Student: The target is bacterial ribonuclease 3, with this sequence: MQSIESLLGYSFRDKRLLTQALTHSSAVSEGRSDGPDYQRLEFLGDAVLQLVVSQVLMSRYPQRSEGDLSFIRSEIVRKETVADRGEKIGILDHVITGASLASAENAAFRTLAAETVEALLGAVFLDGGWDAARGVTILVLGDLPNPGDGLKGAKSHLQEIIQSRFDGDVPTYTVEEVNRGVPENRFRAAVFHAKRLLGTGLGRSKKRAEESAAEKALRKLKKP

The starting minibinder is: MSRKEREAYERYVRNYLRAKDLVEAGVDPEEREDLANYLEMIAQPDYPPALRRGARALLAKVR

Structure prediction before any mutation:
């Protein structure tokens, strides 16, 4: 089994920080660990993740608007993406949990993966500073999209088109939960301008459904 | 009724009336899919039964 430090490409000076980052609150509450658990490190690691990704995007996409950068960042840092990366590098094998979590549903393990990644980033930042945290963050997340891939948030793009054509008007959205048993399509959104329905879309979150609806609306506006 | 419940009810009524207006304005073949999808949003269990029944009746006109 590869060590967690090898997986991160980082060797901790203070191993207590590493142990803390790997300690779920259930382990502390059930007496399997003296603590502290990873929650304070997760809080810090969320900020580290946001800042590193922001810095990288600023450098790689110097011609993209704030709206585009915000959209791209949100996709990179969302819980599902971070969970996928954490699971891919194998961090769950190293987490200290209580017995109650061992019987938990898959969604709990997805949350654990994402939170532990963030806690590890917080721990690396405290132990090794900015350069170490940046390096580990980039390693965990992998490559970012290349410039010119057309990555602009559909909501941002639609708003720009509507504002340009209708002097300050903005599209409006409504969203409802529609498929409780289908996680990837749990929400449906509809987007309007004035009284006209421009499009609908599905997503696993309200925000994702809204982006999907905007994407549909953009395709309709580009038809001859 | 709580503020959250009142706001939800107002959203439900607004969405239904909007859908009704769209169907009554005429169903463009290019817009049929999205209009049906919007009506299906209103047919969900969270909506009051009368509004769900109305949405299903409108949906039959779109499909």

Tutor: All the structures and outcomes we discuss are computed predictions, and none is a laboratory measurement.

Student: The first step changes the binder's asparagine 37 to alanine and methionine 41 to serine, both in helix 2. What happens?

Tutor: Predicted binding is reduced. Ala37 gains a backbone hydrogen bond to the target's Arg188 but gives up asparagine's bond to Thr200. Met41 lay across the target's Thr174, Val175, Glu176 and Arg188, whereas serine reaches only Glu176, and the binder's Asn15 also loses its bond to Thr174. The shorter side chains probably cover too little surface. The starting design remains the current lead.

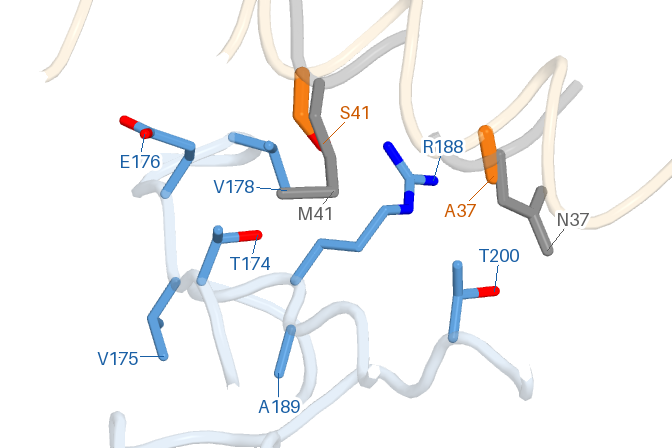
Positions 37 (alanine) and 41 (serine) near target Glu176, Arg188 and Thr200, with old side chains gray, new ones orange and target residues blue. Here and below, any dashes link polar atoms that lie close in one sampled model; a bond that most other predictions lack is treated as absent in the text.

Student: What about leucine 22 to proline in helix 1, with glutamine 44 to threonine in the loop after helix 2?

Tutor: The predicted effect is strongly negative. Leu22 only grazed the target's Phe192, Lys195 and Leu197, while Gln44 rested against its Val178. The variant cannot be placed reliably, so its contacts are unknown. Proline may disrupt the helix, though neither substitution is tested alone.

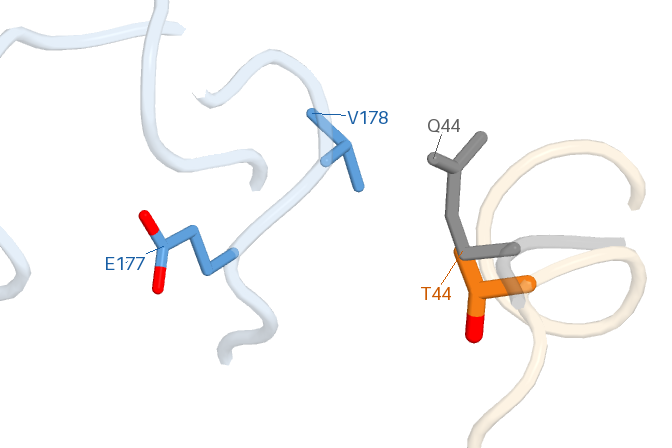
Glutamine 44 to threonine, beside target Glu177 and Val178.

Student: And arginine 18 to glycine, in helix 1?

Tutor: This is predicted to be very harmful. Arg18 lies against the target's Phe192, an aromatic ring suited to its long chain and flat, charged tip. Glycine offers neither and may loosen the helix, and no dependable binding arrangement emerges.

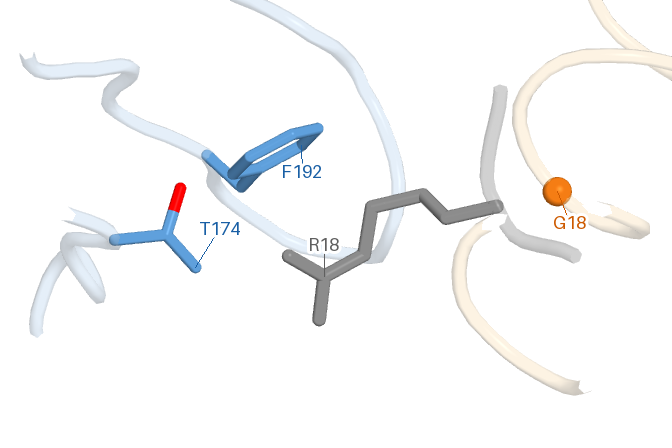
Arginine 18 to glycine, near target Thr174 and Phe192.

Student: Suppose we change arginine 18 to tyrosine, and tyrosine 47 to phenylalanine in the loop.

Tutor: Predicted binding is greatly reduced, and the binder's position becomes uncertain. Arginine's contact with the target's Phe192 goes, as does the hydroxyl with which Tyr47 could hydrogen-bond to the target's Glu176. This step cannot separate the two losses.

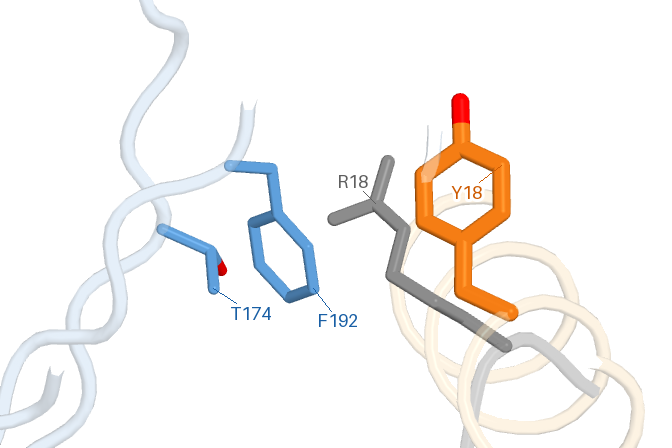
Arginine 18 to tyrosine, near target Thr174 and Phe192.

Student: How does arginine 18 to histidine fare alone?

Tutor: The predicted effect is negative, though milder than with glycine. The modelled complex is again unreliable, but I infer that a shorter, mostly uncharged ring is a poor replacement for arginine against the target's Phe192.

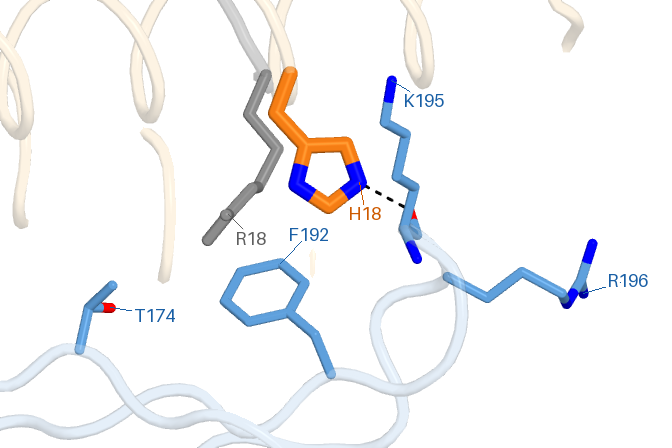
Arginine 18 to histidine, with target Thr174, Phe192, Lys195 and Arg196.

Student: Next is leucine 22 to valine, with aspartate 34 to arginine in helix 2.

Tutor: That pair is predicted to be very harmful, leaving no trustworthy placement. Asp34 forms salt bridges with the target's Lys216 and Lys220, hydrogen-bonds to the backbone and side chain of Thr200, and nestles against Leu197 and Gly199. Arginine would bring bulk and positive charge next to those lysines. That is a likelier cause than trimming the peripheral Leu22, but it is not isolated.

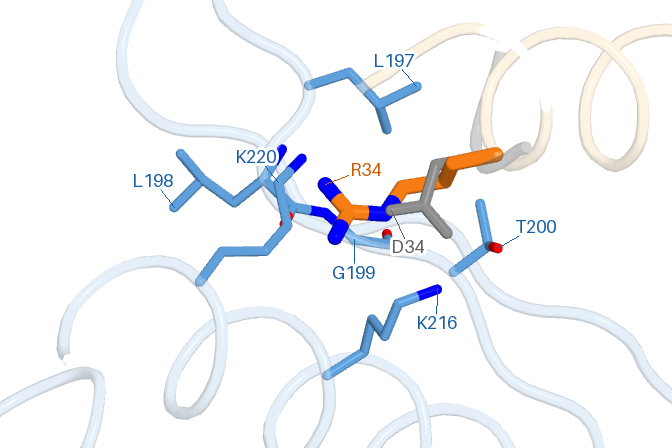
Aspartate 34 to arginine, overlaid on the earlier design's pose near target Thr200, Lys216 and Lys220.

Student: What of arginine 18 to leucine, with tyrosine 38 to leucine in helix 2?

Tutor: Predicted binding is reduced, and the new contacts are unclear. Both original side chains meet the target's Phe192, and Tyr38 also covers its Ala190. Leucine is hydrophobic, but may lack the reach and flat face this patch seems to favor.

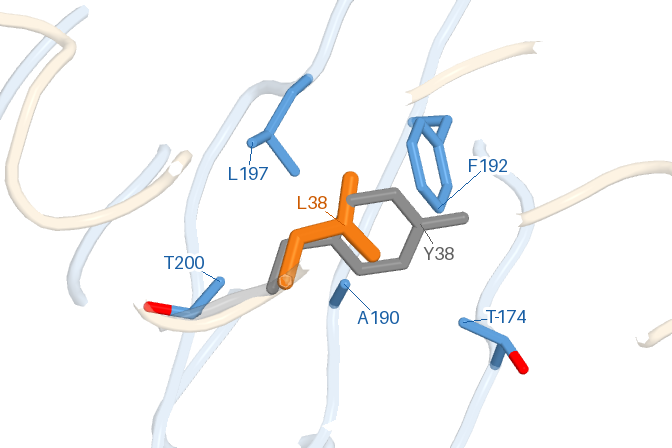
Tyrosine 38 to leucine, near target Ala190, Phe192 and Leu197.

Student: Now arginine 11 to asparagine and asparagine 15 to tyrosine in helix 1, plus glutamine 44 to valine?

Tutor: The predicted effect is strongly negative, with no settled arrangement. Arg11 made a salt bridge with the target's Glu176, Asn15 hydrogen-bonded to its Thr174 and Glu176, and Gln44 touched its Val178. Losing the charge and crowding a small polar site could both contribute.

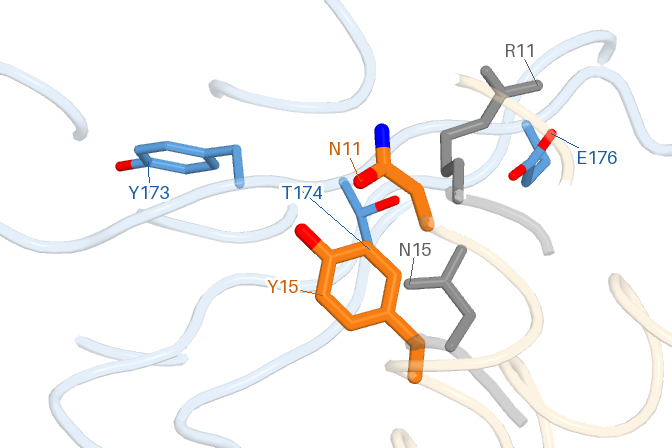
Arginine 11 to asparagine and asparagine 15 to tyrosine, overlaid on the earlier pose near target Thr174 and Glu176.

Student: And asparagine 15 to threonine by itself?

Tutor: It is predicted to be harmful. Threonine is polar too, but its shorter, branched side chain may not reproduce the amide's bonds to the target's Thr174 and Glu176. The placement is too uncertain to check that.

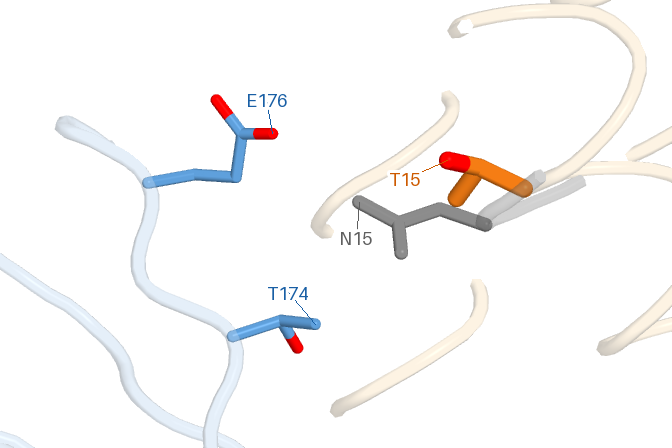
Asparagine 15 to threonine, beside target Thr174 and Glu176.

Student: What follows from lysine 20 to arginine in helix 1 and glutamate 31 to aspartate in helix 2?

Tutor: Predicted binding is improved, and this pair becomes the current lead. Position 20 has no consistent target contact either way. Glu31 paired with the target's Arg196, whereas the shorter Asp31 pairs with its Lys220. Meanwhile the binder's Met41 slips off Thr174 and Val175. The new salt bridge may be better placed, but the credit belongs to the substitutions jointly.

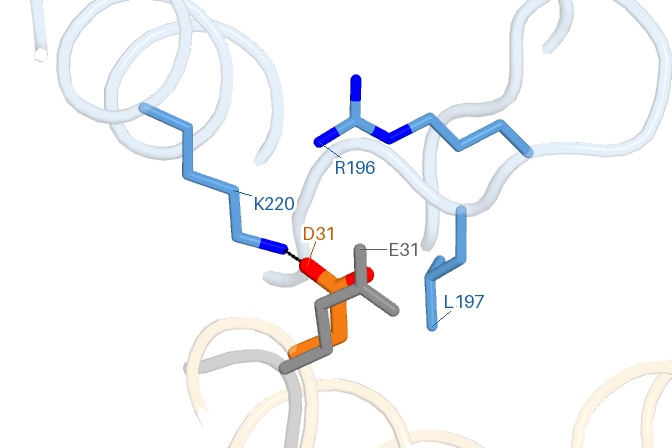
Glutamate 31 to aspartate, with target Arg196, Leu197 and Lys220.

Student: From there, what about arginine 18 to leucine with methionine 41 to arginine?

Tutor: The predicted effect is strongly negative, and the binder finds no reliable position. Besides removing arginine from the target's Phe192, this replaces a methionine lying over the target's Glu176, Val178 and Arg188. A positive charge might suit Glu176, but could be repelled by Arg188.

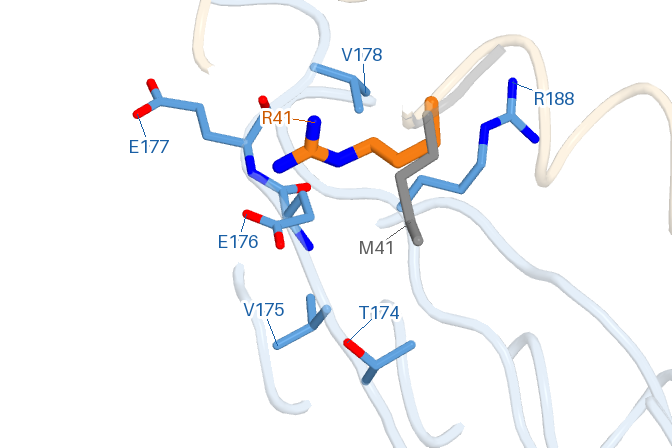
Methionine 41 to arginine, overlaid on the earlier pose near target Glu176, Val178 and Arg188.

Student: Take leucine 22 to valine, glutamate 30 to aspartate in helix 2, and tyrosine 38 to glutamate.

Tutor: Predicted binding is sharply reduced, despite new contacts. Val22 sits closer against the target's Phe192, Lys195 and Arg196, Asp30 turns a glancing contact with its Lys223 into a salt bridge, and Glu38 pairs with its Arg188. However, position 38 no longer covers Ala190 and Phe192, and the binder loses the bonds from Asn15 to Thr174 and Glu33 to Lys216. Extra charge pairs apparently cannot make up for such losses.

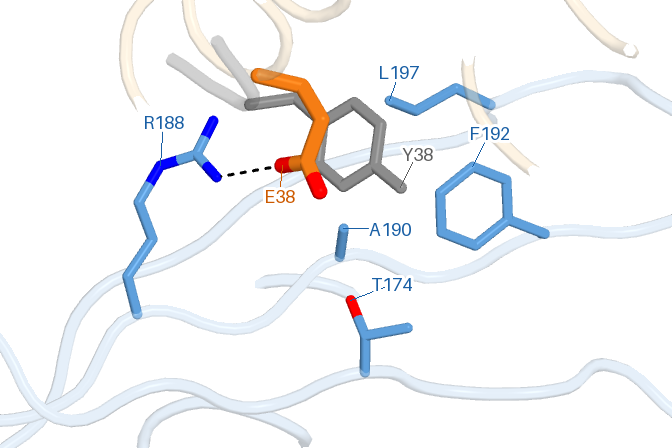
Tyrosine 38 to glutamate, among target Arg188, Ala190, Phe192 and Leu197.

Student: What about asparagine 37 to glycine with tyrosine 38 to phenylalanine?

Tutor: Predicted binding is essentially unchanged, so the current lead stays. Phenylalanine still covers the target's Ala190 and Phe192, suggesting the ring matters more than the hydroxyl. Gly37 loses the bond to Thr200 and only brushes Arg188. Small gains, including the binder's Leu22 against the target's Leu197, may compensate.

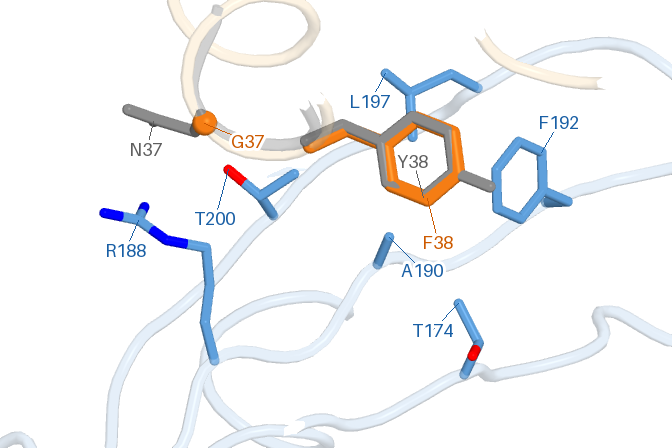
Asparagine 37 to glycine and tyrosine 38 to phenylalanine, near target Arg188, Phe192 and Thr200.

Student: And glutamine 44 to serine?

Tutor: This is predicted to be helpful, and it joins the current lead. Serine only skims the target's Val178, where glutamine made fuller contact, so the contacts do not explain the gain. Perhaps a small polar residue suits the binder's loop.

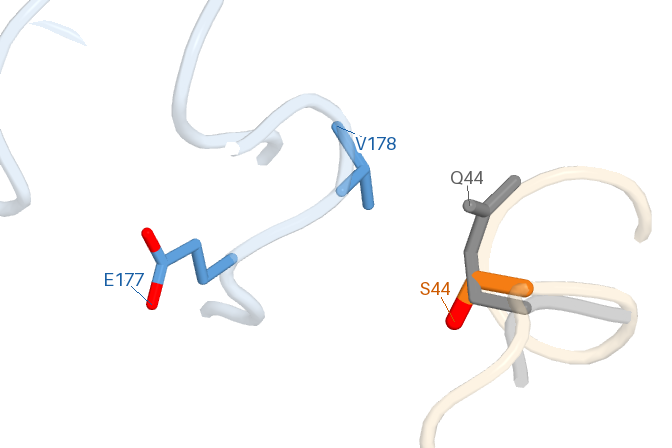
Glutamine 44 to serine, beside target Glu177 and Val178.

Student: Then arginine 18 to serine, leucine 35 to glutamine in helix 2, and tyrosine 38 to serine?

Tutor: The predicted effect is strongly negative, with no credible placement. In the current lead, Arg18 meets the target's Phe192, Leu35 its Leu197, and Tyr38 both of those and Ala190. These polar replacements probably leave the hydrophobic patch poorly covered.

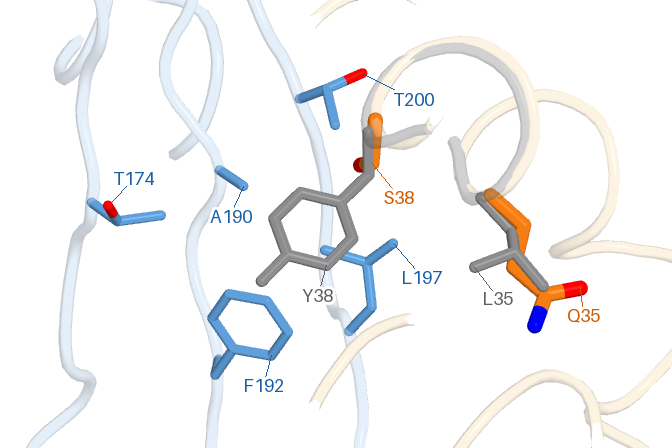
Leucine 35 to glutamine and tyrosine 38 to serine, overlaid on the earlier pose near target Ala190, Phe192 and Leu197.

Student: How about tyrosine 12 to arginine in helix 1, tyrosine 38 to phenylalanine, and serine 44 back to glutamine?

Tutor: Together they are predicted to be harmless but bring no gain, so none is kept. Arg12 forms a salt bridge with the target's Glu176, which tyrosine scarcely reached. Phe38 keeps Ala190 and Phe192 but leaves Leu197, Gln44 regains Val178, and the binder's Glu40 loses its bridge to Arg188. Undoing the serine may offset a benefit from arginine.

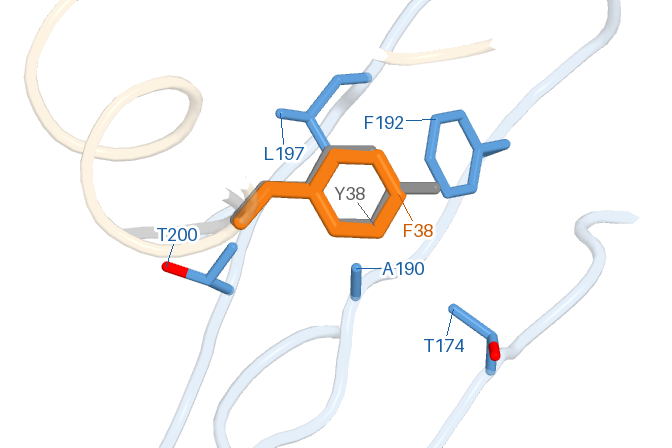
Tyrosine 38 to phenylalanine, near target Ala190, Phe192 and Leu197.

Student: What about tyrosine 12 to arginine, alanine 43 to methionine in helix 2, and tyrosine 47 to phenylalanine?

Tutor: Predicted binding is improved, and all three enter the current lead. Arg12 lies against the target's Glu176 and pairs with its charge. Phe47 still touches Glu176 without tyrosine's hydrogen bond, while position 43 stays clear of the target. The salt bridge is a plausible contributor, though not isolated. The result also suggests that Arg18 was the costlier loss when Phe47 appeared earlier.

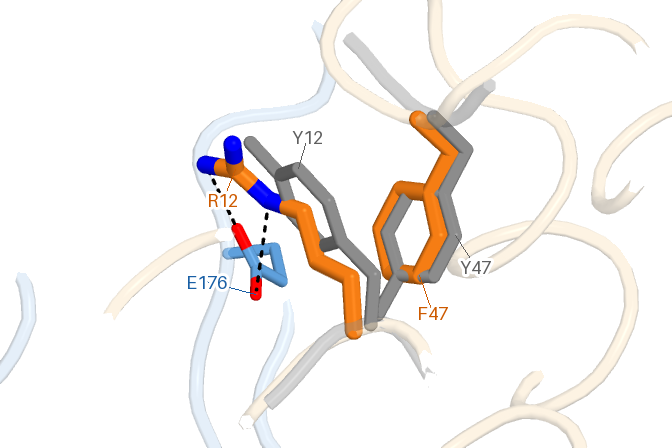
Tyrosine 12 to arginine and tyrosine 47 to phenylalanine, around target Glu176.

Student: And aspartate 28 to proline, in the loop between helices 1 and 2, with tyrosine 38 to phenylalanine?

Tutor: The predicted effect is positive, and both are carried forward. Position 28 makes no lasting target contact, and Phe38 covers the target's Ala190, Phe192 and Leu197 as tyrosine did. The binder's Glu30 and Leu35 lose contact with Lys220 and Leu197 respectively, so the contacts offer no clear explanation. Proline may stiffen the loop, but it is not tested alone.

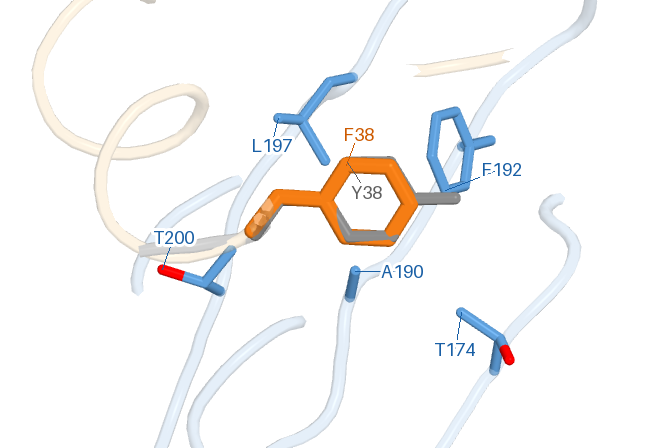
Tyrosine 38 to phenylalanine, with target Thr174, Ala190, Phe192, Leu197 and Thr200.

Student: Which design is best overall?

Tutor: That last one, with a confidently modelled interface and predicted binding far better than the start: MSRKEREAYERRVRNYLRARDLVEAGVPPEDREDLANFLEMIMSPDFPPALRRGARALLAKVR

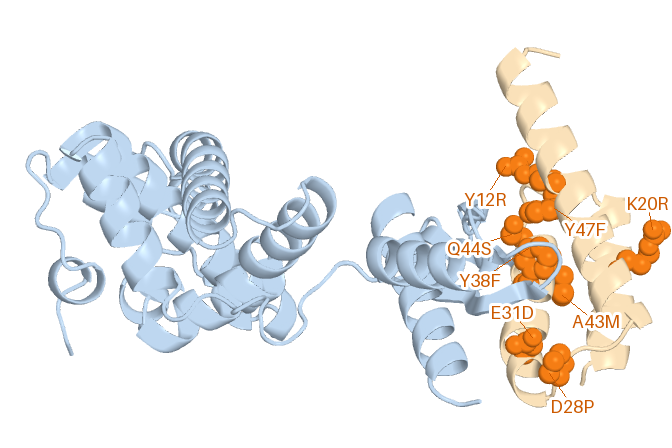
The final complex, with the target pale blue, the binder pale orange and side chains that differ from the start as orange spheres.

Student: So what does this target want from a binder?

Tutor: The predictions favor an aromatic ring at binder position 38, over the target's Ala190, Phe192 and Leu197, with Arg18 also against Phe192. They favor acidic residues on helix 2: Asp34 at the target's Thr200, Lys216 and Lys220, supported by Glu30, Asp31 and Glu33 facing Arg196, Lys220 and Lys216, and by Glu40 facing Arg188.

Around the target's Thr174 and Glu176, the favored design supplies Arg11, Arg12 and the amide of Asn15, with Met41 and Phe47 providing nonpolar cover. Small Ser44 is preferred to glutamine near the target's Val178, and Asp46 pairs with its Arg180.

The predictions disfavor replacing Arg18 or Asn15, the clearest lessons from single substitutions. With less certainty, since these came in combinations, avoid losing the ring at 38, putting positive charge at 34 or 41, shrinking Met41, or placing proline inside helix 1.